# A minibinder against beta-hydroxyacyl-ACP dehydratase

The binder covered a patch of beta-hydroxyacyl-ACP dehydratase from a Phycisphaerales bacterium where helices, loops and a short stretch of strand meet. Hydrophobic side chains there lie among acidic residues and exposed backbone groups. Every structure and binding effect described here was computed, and none was measured.

Target sequence: MAIEPLIDITSVDLANVAISEDEVGNMNPQAGDMRQLNYVSYVSEDLQTAVGIKNVKEDEFWVSGHIPGRPIYPGVLMIEAAAQISSILYHLNAESNHFMGFTRCDNCSFRGQVLPESTLAIVAIIRKFQRRRFVCDAQGYVDGQFVFEAKITGMMM

Starting binder, 63 residues: SPFVFDEADFRRYARAIGWSEREVDAYVAEAYRKVRSGEIRSSLDTYRFLRDLRRLKEAEDAQ

Backbone model:
């Protein structure tokens, strides 16, 4: 079954900065090496869709160990990046700044490798926004090519 | 780094919500007042103001 794109990623200016790196850092609680989202390039007018950018670099903490002699961006960090853009969407839509815990990941597929010095674009779309529960679908792209998808669930704590 | 309000981007969102040009001008003026007062200090604050404007438009259209 061919993957149904969440959006036409080629229509998004990935270099545009809608939410800066500093502002992502202020919105999301992750810090240091756990930051897997550099900036947000696009936010839809209804605030239900966003595209986040992860600049995958050769000097990141995982490069030496995943995999020695052959660095490949770990799939679990792609999931973490998807959770981080989902958290941005949560904060854009929430009435309060309650902490949102990442509680579930479903329908994960990894269809392409992401190498150092790549730009990973992660699309997220809100599917549910309830009092205690928040669900996004996410898809990752490198050079317009689909590399990963997941469904991300968070719960308000 | 000091927050810088992106008026052009704000106008784009406000038009997409469905506000008239006159209403967009008024909301831009309100946004500048909120920046000066410190109520808007970030992109997050700006997007939350736009969210409130979307909710207001929805309520207005339901009348």
């Amino acid at each position: 079954m061919a993957i149904e794109p969440l959006i036409d990623i080629t229509s998004v200016d990935l270099a545009n900065v809608a939410i800066s790196e500093d502002e992502v850092g202020n919105m999301n609680p992750q810090a240091g090496d756990m930051r897997q989202l550099n900036y947000v390039s696009y936010v839809s007018e209804d605030l239900q869709t966003a595209v986040g950018i992860k600049n995958v670099k050769e000097d990141e903490f995982w490069v030496s160990g995943h995999i020695p002699g052959r660095p490949i961006y770990p799939g679990v960090l792609m999931i973490e990046a998807a959770a981080q853009i989902s958290s941005i969407l949560y904060h854009l839509n929430a009435e309060s700044n309650h902490f949102m815990g990442f509680t579930r990941c479903d329908n994960c597929s990894f269809r392409g490798q992401v190498l150092p010095e790549s730009t990973l674009a992660i699309v997220a779309i809100i599917r549910k926004f309830q009092r205690r529960r928040f669900v996004c679908d996410a898809q990752g792209y490198v050079d317009g090519q689909f590399v990963f998808e997941a469904k991300i669930t968070g719960m308000m704590m | 780094s000091p927050f810088v309000f992106d008026e052009a981007d704000f106008r784009r969102y406000a038009r997409a919500i469905g506000w008239s040009e006159r209403e967009v001008d008024a909301y831009v003026a309100e946004a500048y007042r909120k920046v000066r007062s410190g109520e808007i200090r970030s992109s997050l604050d700006t997007y939350r103001f736009l969210r409130d404007l979307r909710r207001l438009k929805e309520a207005e259209d339901a009348q």

The binder's first helix lay against target Val43 and Glu45. Its third helix reached from target Glu23, across Ile19, Met27 and Leu92, to the loop carrying Glu95 and Asn97. Each trial was compared with the template, the best design up to that point.

## The first helix and the near end of the third

Trial 1, Y13W, was predicted to be harmful. Binder Tyr13 had rested against target Val43 and Glu45 and hydrogen-bonded to the Val43 backbone. With tryptophan, the binder could not be placed reliably, perhaps because the larger ring fitted poorly so close to the target's main chain.

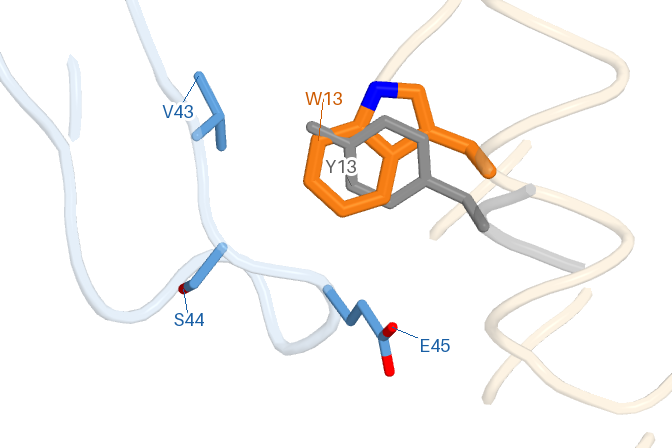
Y13W beside target Val43, Ser44 and Glu45, with the old side chain in gray, the new one in orange and target residues in blue. Here and below, any dashes link polar atoms that lie close in one sampled model; only those that persist from model to model count as bonds in the text.

Trial 2, A8R, scored about level with the template. Binder Ala8 had made no lasting contact, so there was little to lose. The variant's placement was uncertain, and the swap was not kept.

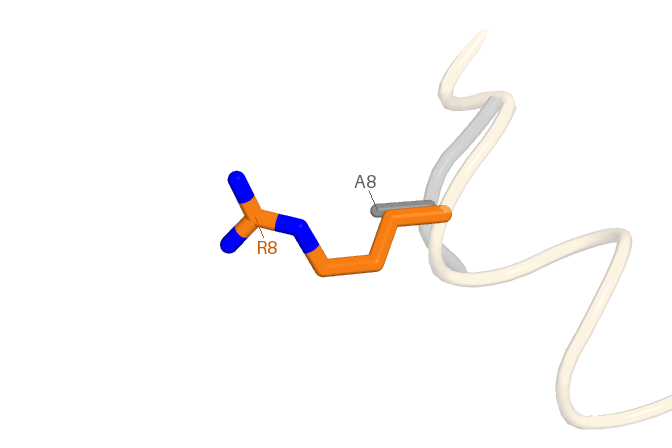
A8R, with no target residue close enough to be drawn.

In trial 3, Y13H was predicted to be harmless. Histidine kept the hydrogen bond to the target's Val43 backbone and the contact with Glu45. It no longer packed against Val43, while binder Ser43 gained contact with target Ile19. A smaller polar ring apparently served about as well, and the template stayed unchanged.

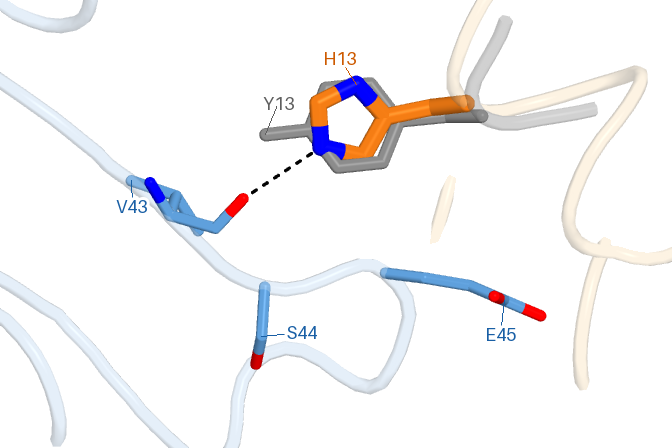
Y13H with target Val43, Ser44 and Glu45.

Predicted affinity was lower in trial 4, R48N. Binder Arg48 had hydrogen-bonded to target Asn97 and the backbone of His91. The variant had no dependable binding position, and asparagine was probably too short to span the same gap.

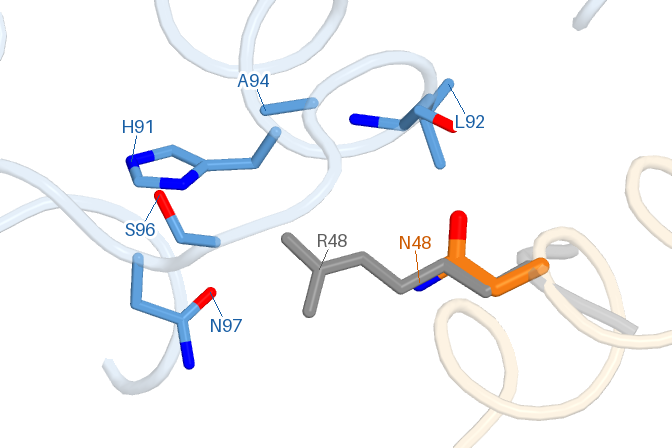
R48N, laid onto the template's pose, with target His91, Leu92, Ala94, Ser96 and Asn97.

Trial 5, S43T, left predicted affinity about the same. Binder Ser43 had hydrogen-bonded to target Glu23 through both its backbone and its side chain, whereas threonine simply leaned against that glutamate. The contacts did not explain why this cost so little. Serine was retained.

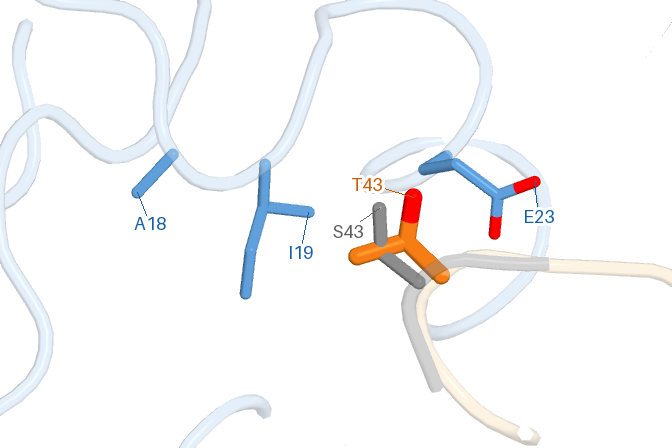
S43T near target Ala18, Ile19 and Glu23.

## Around target Glu45, Asp46 and Ala18

Trial 6, Y13H/R54F, scored far above the template and replaced it. Binder His13 sat against target Val43 and Glu45, now hydrogen-bonding to the backbone of Glu45 instead of Val43. Binder Arg54 had touched only target Asp46, without a salt bridge, while Phe54 covered both Glu45 and Asp46. Acidic residues have nonpolar carbons near the main chain, and a flat ring may have suited these better than a flexible charged group.

Elsewhere, binder Asp9 met target Ala18, binder Arg12 bonded to target Asn16, and binder Ser43 settled against target Glu23. Binder Ala16 lost its packing with target Glu45. Since Y13H alone had been neutral, the gain presumably came from Phe54 or from the pairing.

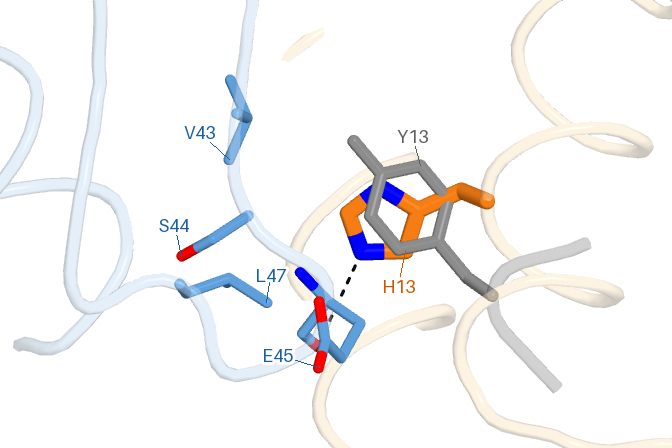
Y13H with target Val43, Ser44, Glu45 and Leu47.

Trial 7 repeated A8R on this new template, and the swap was predicted to be helpful. Neither alanine nor arginine held a persistent contact with the target, so the contacts left the gain unexplained. Long-range attraction to an acidic surface was possible, though the same swap had been neutral on the starting design. Arg8 was carried forward.

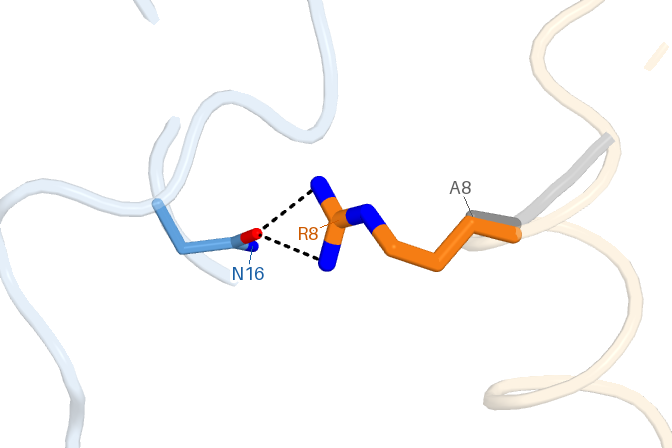
A8R near target Asn16.

With D9E in trial 8, predicted affinity was higher again, and this design became the template. Binder Glu9 touched target Ala18 as aspartate had. The new contacts arose at other binder residues, all as hydrogen bonds to the target's backbone: Arg8 to Val17, Arg12 to Val43 and Tyr47 to Ala18. Glutamate is longer and favors helices more than aspartate, so it may have helped seat its neighbors.

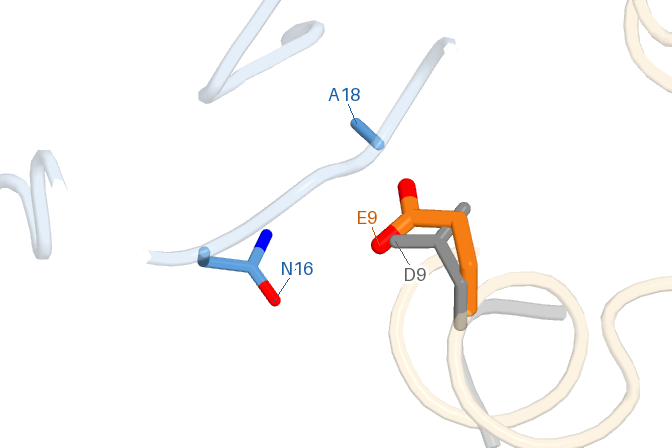
D9E with target Asn16 and Ala18.

Trial 9, F54R, scored below the template. The restored arginine reached target Asp46 but not Glu45. Binder Ala16 regained Glu45, but binder His13 slipped off target Val43, and binder Arg48 lost a bond to the target's Ser96 backbone. This single swap showed that Phe54 contributed in its own right, despite its acidic surroundings, and it stayed.

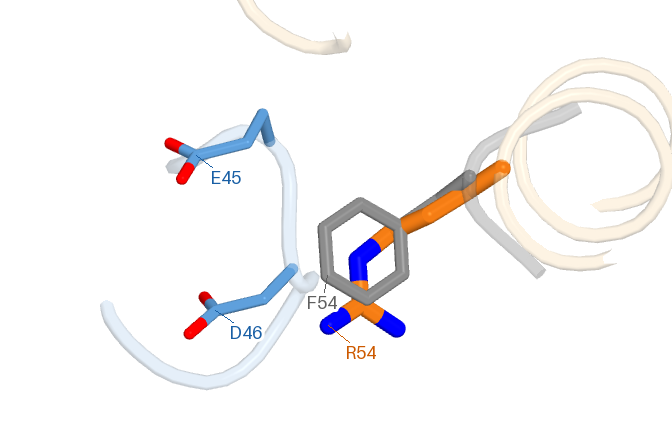
F54R against target Glu45 and Asp46.

## The center of the interface and its flanks

H13L/R51G, in trial 10, was predicted to be very harmful. Leucine could not reproduce binder His13's side-chain hydrogen bond to the target's Glu45 backbone. In the template, binder Arg51 lay against target Leu47, bonded to the backbones of Leu92, Asn93 and Ala94, and formed a salt bridge with Glu95. Glycine removed that side chain and may also have loosened the helix. No reliable complex emerged, and the two effects could not be separated.

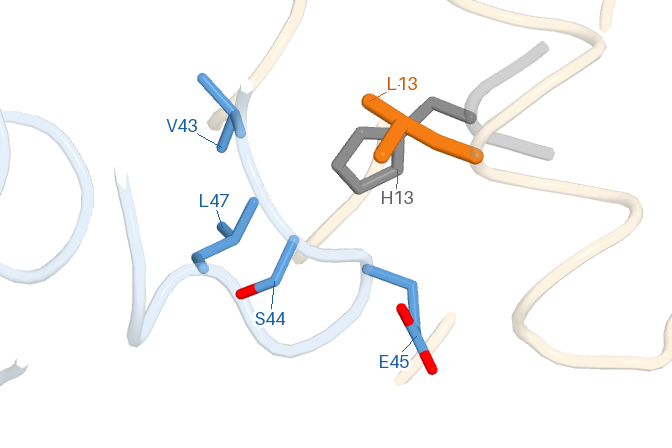
H13L with target Val43, Ser44, Glu45 and Leu47.

Trial 11, E9A/S42L, scored far below the template. Binder Glu9 had contacted target Ala18, while binder Ser42, in the loop before the third helix, only grazed target Glu23. The variant's position was unresolved. Shortening residue 9 may have undone its support of nearby residues, or leucine may have disturbed the start of the helix, which serine often caps.

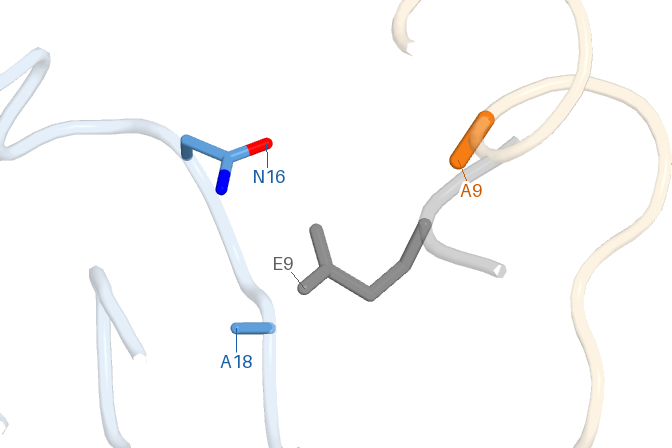
E9A, laid onto the template's pose, with target Asn16 and Ala18.

Predicted affinity was much lower for Y47N in trial 12. Binder Tyr47 had nestled among target Ile19, Val43 and Leu92 and hydrogen-bonded to the Ala18 backbone. Small, polar asparagine probably could not fill this hydrophobic site, and the binder found no convincing placement.

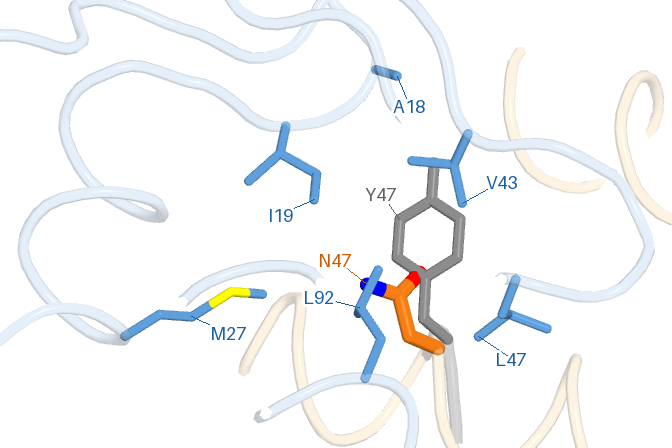
Y47N, laid onto the template's pose, with target Ala18, Ile19, Met27, Val43, Leu47 and Leu92.

Trial 13, Y47L, also scored far below the template. Leucine kept contact with target Ile19 and Leu92 but lost Val43 and the bond to Ala18. The binder's Arg8, His13 and Arg48 also lost their links to target Val17, Val43 and Ser96, respectively. Together with Y47N, this suggested that neither polarity nor hydrophobicity alone was enough, and that the site favored tyrosine's long ring with its hydroxyl tip.

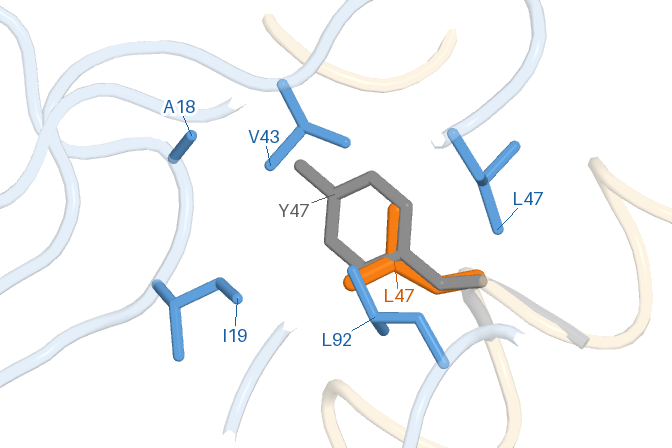
Y47L among target Ala18, Ile19, Val43, Leu47 and Leu92.

## The first helix along the target's strand

In trial 14, R12L/I17N was predicted to be strongly harmful. Binder Arg12 had hydrogen-bonded to the target's Val43 backbone, and binder Ile17 had rested on target Glu45. The swaps removed a hydrogen-bond donor at one position and a nonpolar surface at the other. Either could have accounted for the result, and the complex was too uncertain to show new contacts.

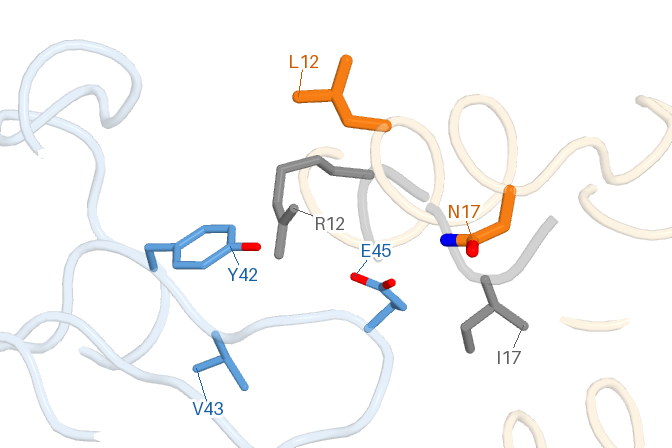
R12L/I17N, laid onto the template's pose, with target Tyr42, Val43 and Glu45.

Trial 15, R12A/A16F, gave much lower predicted affinity and no trustworthy placement. Alanine could not supply binder Arg12's bond to target Val43. Binder Ala16 had only brushed target Glu45, and a phenylalanine there may have crowded the surface.

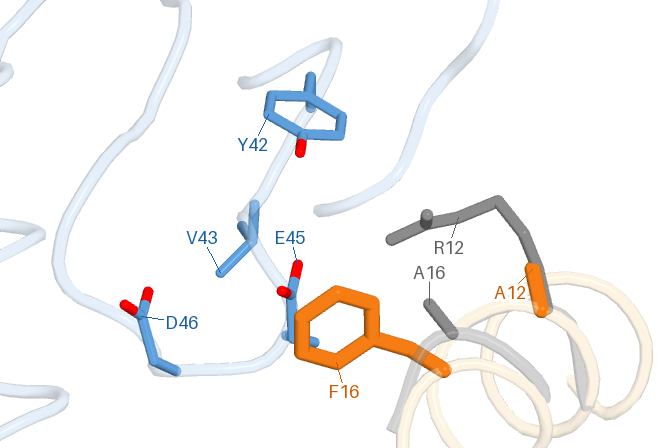
R12A/A16F, laid onto the template's pose, with target Tyr42, Val43, Glu45 and Asp46.

Trial 16, R12Y/H13Y, scored well below the template, by a large margin, and its binding position was also unclear. It replaced the binder residues that bonded to the backbones of target Val43 and Glu45. Tyr13 had been tolerated in the starting design, which cast suspicion on losing Arg12, but histidine may have mattered more in the changed template.

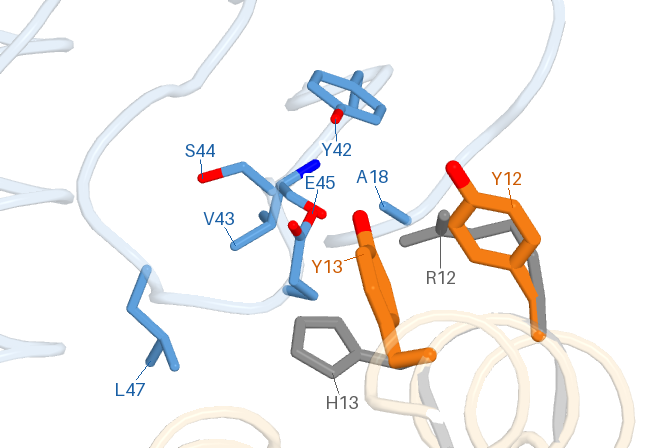
R12Y/H13Y, laid onto the template's pose, with target Ala18, Tyr42, Val43, Ser44, Glu45 and Leu47.

## The whole interface

The best design was that of trial 8, carrying A8R/D9E/Y13H/R54F. It scored far above the start, and its interface was predicted with confidence.

Final binder: SPFVFDEREFRRHARAIGWSEREVDAYVAEAYRKVRSGEIRSSLDTYRFLRDLFRLKEAEDAQ

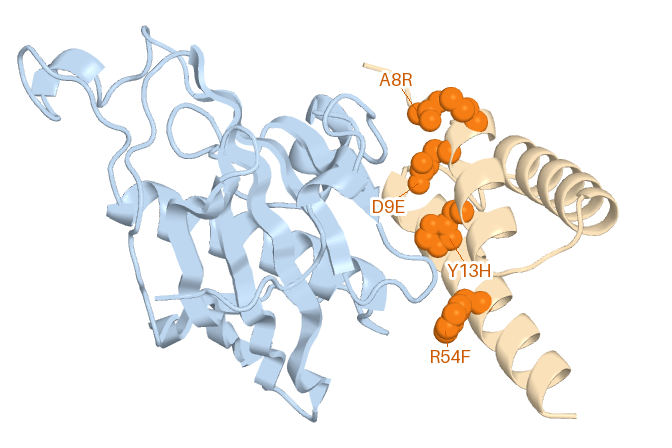
The final complex, with the target in pale blue, the binder in pale orange and side chains that differ from the start as orange spheres.

The predictions favored a third helix with tyrosine at binder position 47, filling the space among target Ile19, Val43 and Leu92 while bonding to the Ala18 backbone. Binder Leu44, never varied, extended this hydrophobic contact to target Met27 and Leu92. Long arginines at binder positions 48, 51 and 55 served the target from His91 to Asn97, though only Arg48 was tested alone. At binder position 54, phenylalanine over target Glu45 and Asp46 was preferred to arginine.

On the first helix, the predictions favored Arg8, Glu9, Arg12 and a polar ring at position 13, with the arginines and the ring bonding to exposed target backbone. Every variant lacking Arg12 fared much worse, although each carried a second swap. The predictions argued against tryptophan at 13, asparagine or leucine at 47, shortening Arg48, and assuming that an acidic patch is always best met by a positive charge.